The target was an NAD(P)H-dependent oxidoreductase from Actinomycetes, possibly a single domain of the protein. Its site centred on a helix running from a proline-rich turn to a threonine, with neighbouring strands and loops alongside, and mixed small nonpolar side chains with charged ones.

Target sequence: MTTLGYIVGSLSRDSINRRLAQALVAAAPTGCEFVEIPIVGLPQYNPDHDHMYPPAAARLKALIETVDGVVVVTPEYNRTFPGALKNAIDFASRPWGETSWTGKPVALLGTGLNSAGTAVAQSHLRSVLTYCGAQVLGLPETCVPWSEDLFDADGRPSATLSDQLTSFLVATLAHTRRYAA

The starting binder was a three-helix miniprotein of 73 residues: SEEAEIYEAEKELMKRLIKRMKNPKKRKQALKVMERLNEHPDPSVSGIGQKMLIFARAYMKLKKKQREEEAAN

This is the structural model for those sequences.
Amino acid sequence: MTTLGYIVGSLSRDSINRRLAQALVAAAPTGCEFVEIPIVGLPQYNPDHDHMYPPAAARLKALIETVDGVVVVTPEYNRTFPGALKNAIDFASRPWGETSWTGKPVALLGTGLNSAGTAVAQSHLRSVLTYCGAQVLGLPETCVPWSEDLFDADGRPSATLSDQLTSFLVATLAHTRRYAA
Amino acid sequence: SEEAEIYEAEKELMKRLIKRMKNPKKRKQALKVMERLNEHPDPSVSGIGQKMLIFARAYMKLKKKQREEEAAN
């Protein structure tokens, strides 16, 4: 059994990236389970927190450390990933020497309203998470341009999206199993 | 709601810690996480850590007793 944590990078309840994350979870094959790692309730990070973590940050770090790999499902805000997501990454990277990211297998996906489908946000996330010590999956890049055709009237993913999610999960599970301690 | 999301995350954390503690390959890391939670000054965090360490001690004592009974037979 491989446990994947997932982080939805948007705090919006109606985020298209939450819909994408739900479709990903529903596509989990035998031998894979998902756990949501919420980023809600975090205060704004600053180094004064390094001596006494807010409760939300303590729970965030513990969840990251108790899953085999992490999937980040990100929108793209202003040509990068959201500030709330960066805030969570910062909390989980501290205190110095106790980062939750060291050696953590990570995979990225996202959906956005433009044709790039969050490609720039994902490029920035790779740089940030690699610096924090995570083992970030390089390929495939799963950047999903949003359209109303992504889901049918019953809320099920299109055949194309379903194939993308399946390919993403195959690669993510192989990556996670290779690098999970 | 935010409160409901936090509650579900805490339940899932405890479930993950229990599962990992029962796995010999993951046990040491799970205990380290439990100890860090227990040392947190906020009772909402240290309460989780305390509950998990009480479980871990009881589980390890039970497994030791089972091994001793099997060896005696």
């Amino acid at each position: 059994m491989t446990t994947l944590g997932y982080i939805v990078g948007s705090l919006s309840r109606d985020s298209i990236n939450r819909r994408l994350a739900q479709a990903l979870v529903a596509a989990a094959p035998t031998g894979c389970e998902f756990v949501e790692i919420p980023i809600v309730g975090l205060p704004q990070y600053n180094p004064d927190h390094d001596h006494m973590y807010p409760p939300a940050a303590a729970r965030l770090k513990a969840l990251i450390e108790t899953v085999d790999g992490v999937v980040v499902v990100t929108p793209e805000y202003n040509r990068t990933f959201p500030g709330a997501l960066k805030n969570a990454i910062d909390f989980a990277s501290r205190p110095w020497g106790e980062t939750s990211w060291t050696g953590k297998p990570v995979a990225l996906l996202g959906t956005g309203l433009n044709s790039a489908g969050t490609a720039v946000a994902q490029s920035h996330l790779r740089s940030v998470l690699t610096y924090c010590g995570a083992q970030v999956l390089g390929l495939p890049e799963t950047c999903v341009p949003w359209s109303e055709d992504l889901f049918d009237a019953d809320g099920r993913p299109s055949a194309t999206l379903s194939d993308q999610l399946t390919s993403f999960l195959v690669a993510t599970l192989a990556h996670t199993r290779r690098y999970a301690a | 709601s935010e409160e409901a999301e936090i509650y579900e995350a805490e339940k899932e954390l405890m479930k993950r810690l229990i599962k990992r503690m029962k796995n010999p390959k993951k046990r040491k890391q799970a205990l380290k996480v439990m100890e860090r939670l227990n040392e947190h000054p906020d009772p909402s965090v240290s309460g989780i850590g305390q509950k998990m360490l009480i479980f871990a001690r009881a589980y390890m004592k039970l497994k030791k007793k089972q091994r001793e009974e099997e060896a005696a037979n």

All structures and binding outcomes here were computed, and none was measured. The binder's first helix lay along target Val40, Pro38, Val35 and Thr3, its second crossed target Ala62, and the following loop and third helix met target Pro55. Every change was made to the binder, and each candidate was built on and compared with the running best, initially the starting design.

Introducing Glu2Asp + Ile6Phe + Arg20Gly was predicted to lower binding sharply. On the first helix, Asp2 traded contact with target Val40 for a salt bridge to target Arg13, and Phe6 reached target Val40, Gly41 and Ala56. Gly20, however, gave up arginine's contacts with target Thr66 and Asp68. That loss, with glycine's tendency to loosen helices, may have outweighed the gains.

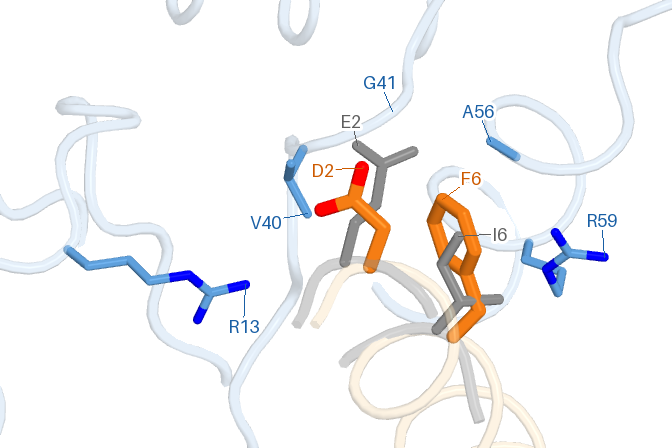
Ile6Phe and Glu2Asp near target Arg13, Val40, Gly41 and Ala56, with old side chains gray, new ones orange and target residues blue. Dashes in these pictures mark polar contacts in a single prediction; some don't hold up in repeat predictions, and the text doesn't count them.

For Glu2Gln + Glu5Asp + Leu17Arg, predicted binding suffered badly, and no reliable complex emerged. Both glutamates had rested against target Val40, and Leu17 against target Thr66. A long, charged arginine may have been a poor substitute for that nonpolar contact.

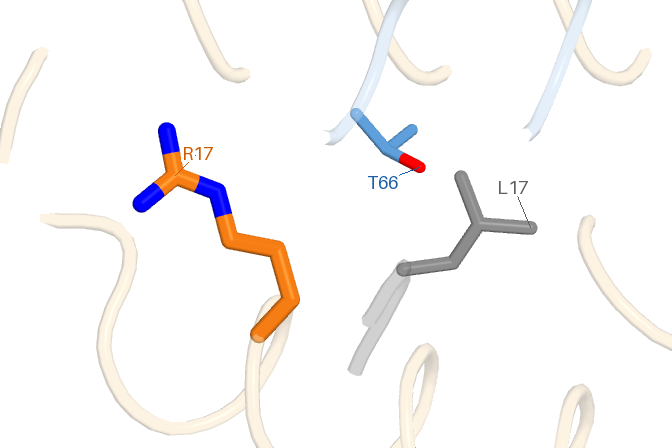
Leu17Arg beside target Thr66, with the variant overlaid on the earlier design's pose.

With Ile6Asp + Arg20Met + Asp42Pro, the binder was expected to bind far less tightly, and its placement was uncertain. Ile6 had only grazed target Arg59. Methionine could not reproduce Arg20's polar bonding, and proline could have reshaped the loop where Asp42 met target Pro55.

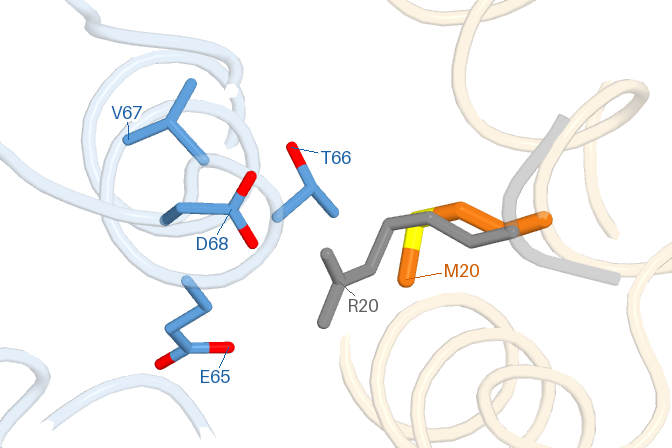
Arg20Met near target Glu65, Thr66, Val67 and Asp68.

Arg16Lys + Lys19Leu + Lys26Phe appeared to impair modelled binding. Lys16 kept the salt bridge to target Glu33 but lost the hydrogen bond to target Thr3. Leu19 and, on the second helix, Phe26 surrendered salt bridges to target Glu33 and Asp68, with Phe26 touching target Ala181 instead. These acidic edges seemed to prefer lysines as partners.

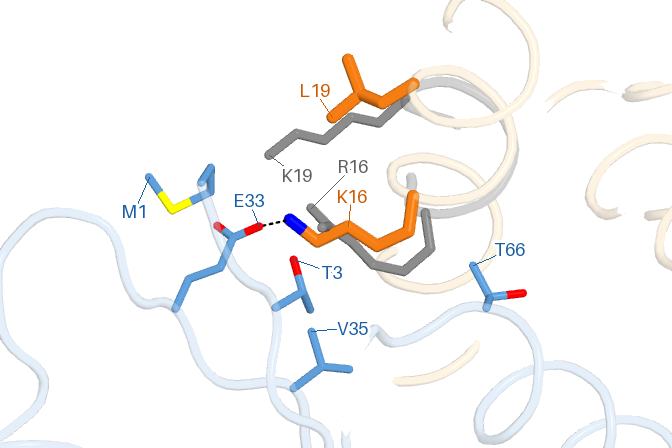
Arg16Lys and Lys19Leu near target Thr3, Glu33 and Val35.

Glu2Val + Leu13Ala + Arg16Tyr rendered the binder a weaker partner in the prediction. Val2 made only glancing contact, while Tyr16 spread across target Thr3, Val35, Leu63, Thr66 and Val67. Ala13 touched target Arg59 and Leu63 but left target Ala62, as did binder Leu37. Broad aromatic contact perhaps could not compensate for thinner packing at the centre.

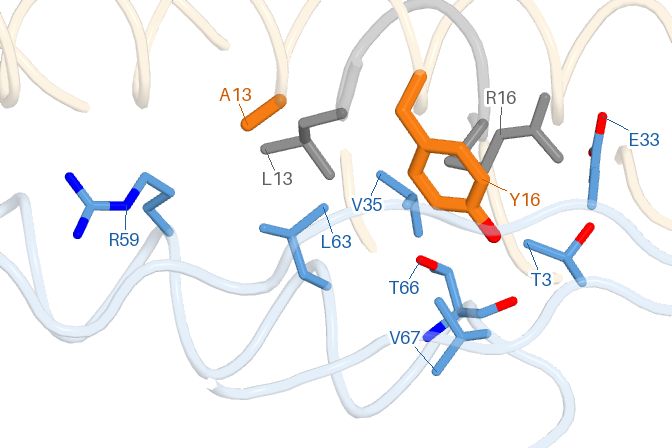
Arg16Tyr and Leu13Ala among target Thr3, Val35, Arg59, Leu63 and Thr66.

Introducing Glu12Lys + Leu17Trp + Val33Ile greatly lowered predicted binding and left no dependable pose. The original residues had contacted target Val35, Thr66 and Ala62, respectively. Two bulkier side chains against the target helix may have crowded the fit, though the charge reversal at position 12 could also have contributed.

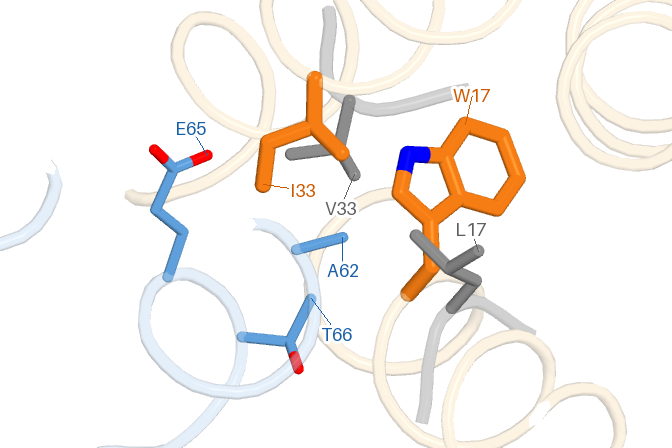
Val33Ile and Leu17Trp near target Ala62, Glu65 and Thr66.

In the case of Arg20Ala + Arg36Tyr + Leu37Met, computed binding suffered severely, with no convincing docked arrangement. The changes removed the arginines that had paired with target Asp68 and Glu65 and altered the leucine over target Ala62. Stripping polar partners from two places at once was a plausible cause.

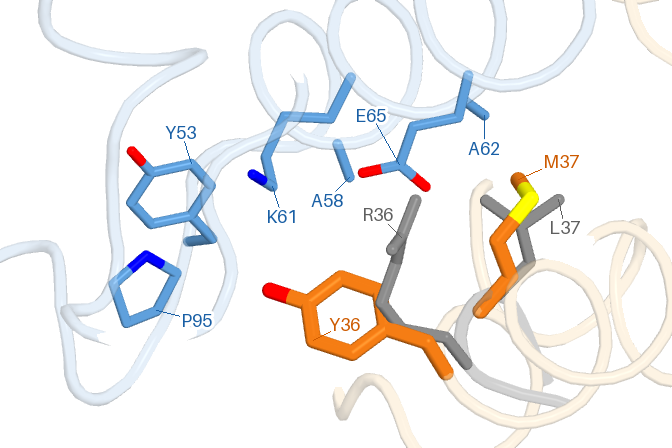
Arg36Tyr and Leu37Met near target Ala58, Lys61, Ala62 and Glu65.

With Glu5His + Ile6Val + Lys26Ile, much looser binding was expected. His5 left target Val40 and merely brushed target Glu36 and Pro38, while Val6 stayed marginal to target Arg59. Ile26 exchanged the salt bridge to target Asp68 for faint contact with target Ala181, again suggesting that a positive charge suited position 26.

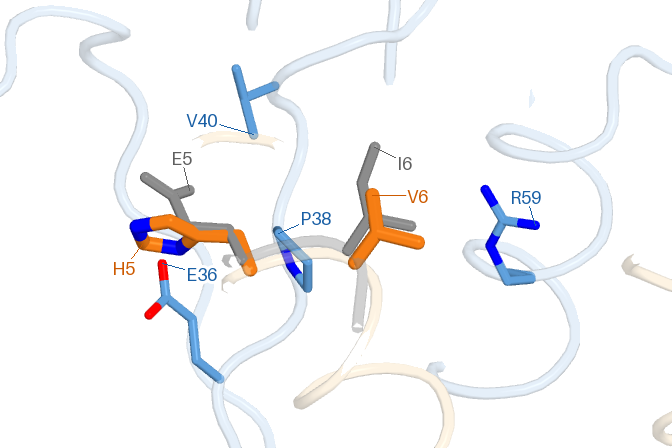
Glu5His and Ile6Val near target Glu36, Pro38, Val40 and Arg59.

Glu2Tyr + His40Phe + Val45Met appeared to impair binding heavily in the model, which could not place the binder reliably. Glu2 had touched target Val40. In the loop, His40 had hydrogen-bonded to the backbone of target Tyr53, something a phenylalanine ring cannot do. Methionine may also have been too long for Val45's seat on target Pro55 and Ala58.

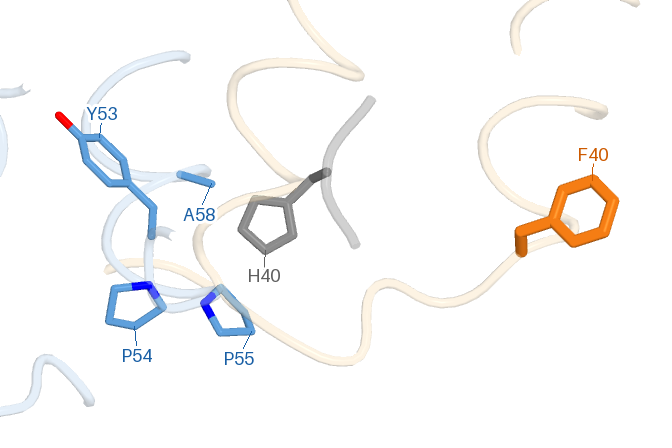
His40Phe near target Tyr53, Pro54, Pro55 and Ala58, overlaid on the earlier design's pose.

Glu5Gln + Ile6Val + Leu13Glu made the binder a much poorer predicted partner, with no settled pose. The first two changes were peripheral, but Leu13 had covered target Ala62 and Leu63. Burying a carboxylate against that nonpolar patch was the likeliest penalty.

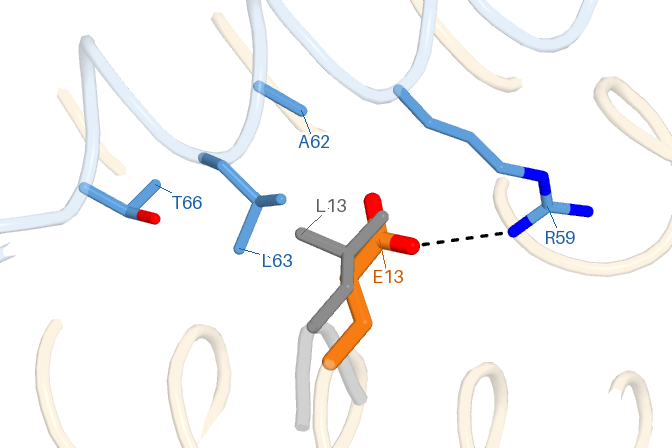
Leu13Glu near target Arg59, Ala62, Leu63 and Thr66.

Introducing Glu2Gln + Glu10Asp + Leu13Ala was predicted to reduce binding steeply, and the complex was again uncertain. Gln2 neutralised a residue beside target Val40, and Asp10 shortened the acid facing target Arg59. This second decline involving Ala13 suggested that target Ala62 and Leu63 needed more than a methyl group.

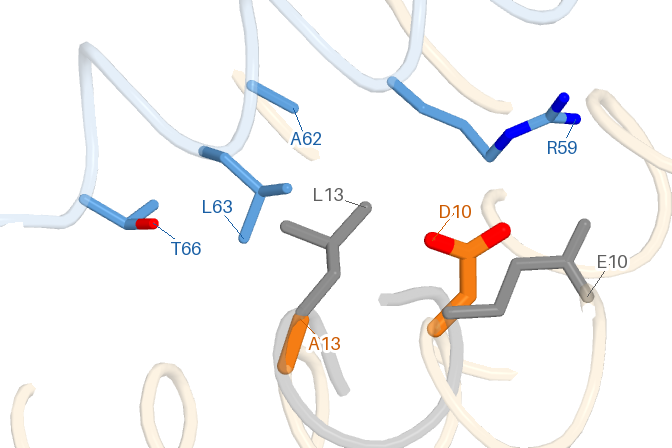
Leu13Ala and Glu10Asp near target Arg59, Ala62 and Leu63, overlaid on the earlier design's pose.

For Ala9Val + Glu10Asp + Arg20Asn, predicted binding improved, and this candidate became the running best. Val9 kept contact with target Pro38 and added packing against target Arg59, which Asp10 still held by a salt bridge. Asn20 replaced arginine's contacts with a hydrogen bond to the backbone of target Thr66, so that position's bridge to target Asp68 was dispensable here. The backbone of binder Ser44 also gained a hydrogen bond to target Arg59, while binder Glu2 and Glu5 left target Val40. A closer fit around that arginine may have helped, but no change was tested alone.

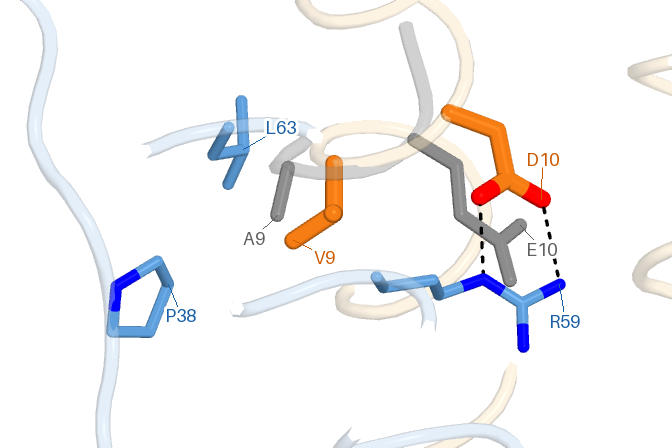
Ala9Val and Glu10Asp near target Pro38, Arg59 and Leu63.

With Arg16Lys + Asn20Asp + Ser44Thr added to that design, the binder was expected to bind less tightly. Lys16 swung from target Glu33 and Val35 toward target Thr66 and Asp68, and Thr44 preserved the backbone bond to target Arg59. Asp20 lost the hydrogen bond to target Thr66, plausibly because aspartate lacks asparagine's donor group and would be repelled by target Asp68.

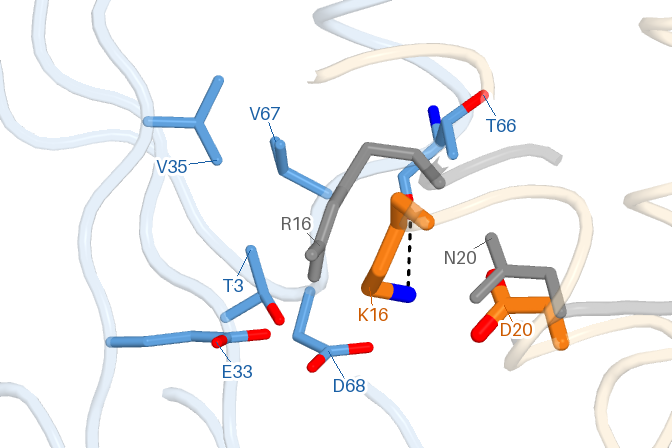
Arg16Lys and Asn20Asp near target Thr3, Glu33, Thr66 and Asp68.

Leu13Thr + Asn20Ile + Leu37Tyr appeared to weaken computed binding drastically, leaving no trustworthy pose. Both leucines over target Ala62 were replaced, one by a smaller polar residue and the other by a large ring. Isoleucine also could not supply Asn20's side-chain hydrogen bond. Any of these could have upset the fit.

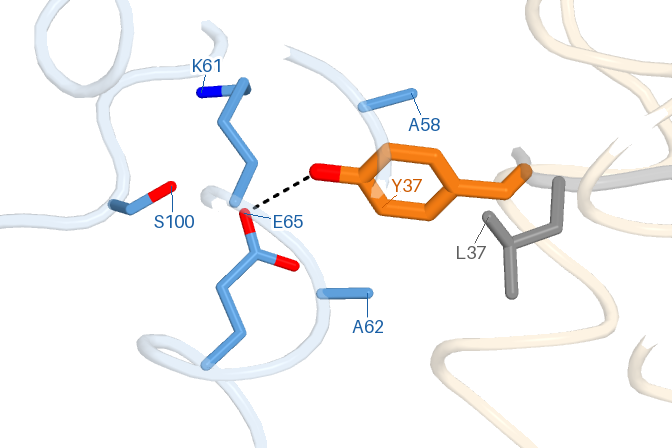
Leu37Tyr near target Ala58, Lys61, Ala62 and Glu65.

Asp10Val + Leu37Phe + Ile48Leu rendered the binder less potent by prediction. Phe37 reached target Ala58 as well as Ala62, and Leu48 lost an already faint contact on moving clear of target Arg59. Val10 abandoned the salt bridge to that arginine, which also slipped away from binder Val9. The missing acid seemed the best explanation.

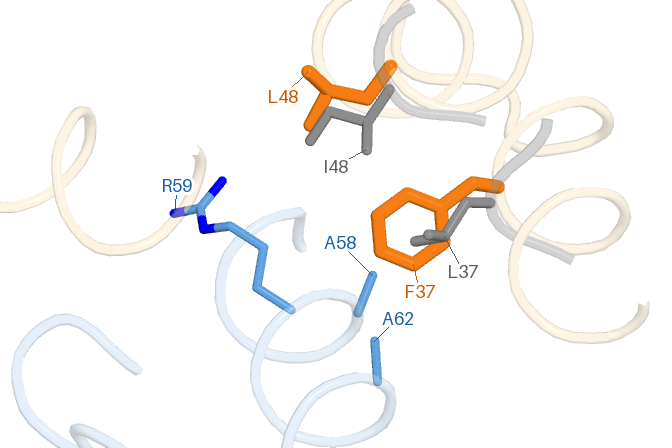
Leu37Phe and Ile48Leu near target Ala58, Arg59 and Ala62.

Introducing Glu8Lys + Arg16Leu + Ala72Leu was predicted to raise binding, and this candidate became the running best. Neither position 8 nor position 72 made lasting contact with the target, before or after. Leu16 kept the packing against target Thr3 and Val35 but gave up arginine's polar bonds. Binder Lys19 took over the hydrogen bond to target Thr3 and still paired with target Glu33. Leucine may have suited the nonpolar strand surface better, although the contacts did not fully explain the gain.

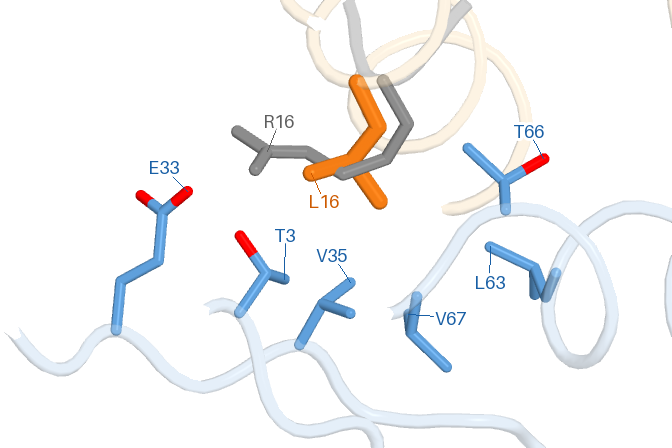
Arg16Leu near target Thr3, Glu33, Val35 and Leu63.

The best design overall carried Glu8Lys + Ala9Val + Glu10Asp + Arg16Leu + Arg20Asn + Ala72Leu. It had a confidently modelled interface and was predicted to bind better than the starting design.

Final sequence: SEEAEIYKVDKELMKLLIKNMKNPKKRKQALKVMERLNEHPDPSVSGIGQKMLIFARAYMKLKKKQREEEALN

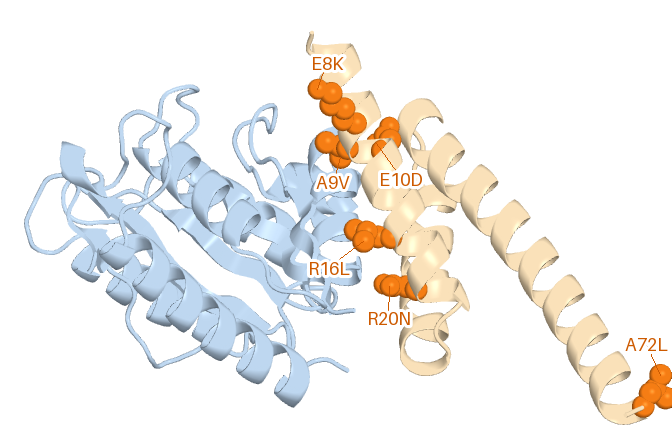
The final complex, with the target pale blue, the binder pale orange and side chains that differ from the start as orange spheres.

Taken together, the predictions favored a centre of medium-sized aliphatic side chains: binder Leu13, Val33 and Leu37 over target Ala62 and Leu63, Leu17 against target Thr66, Leu16 on target Thr3 and Val35, and Val9 by target Pro38 and Arg59. Around it they favored an acid at binder position 10 for target Arg59, a neutral hydrogen-bond donor at 20 for the backbone of target Thr66, and basic residues at 19, 26 and 36 for target Glu33, Asp68 and Glu65. Binder His40 and Val45 held the end near target Tyr53 and Pro55, whereas contact with target Val40 was expendable.

Because changes always came in groups, each preference remained an inference. The predictions argued against shrinking or charging binder Leu13, putting aromatic bulk at 17 or 37, placing an acid or a nonpolar residue at 20, and trading the lysines at 19 and 26 for hydrophobic side chains.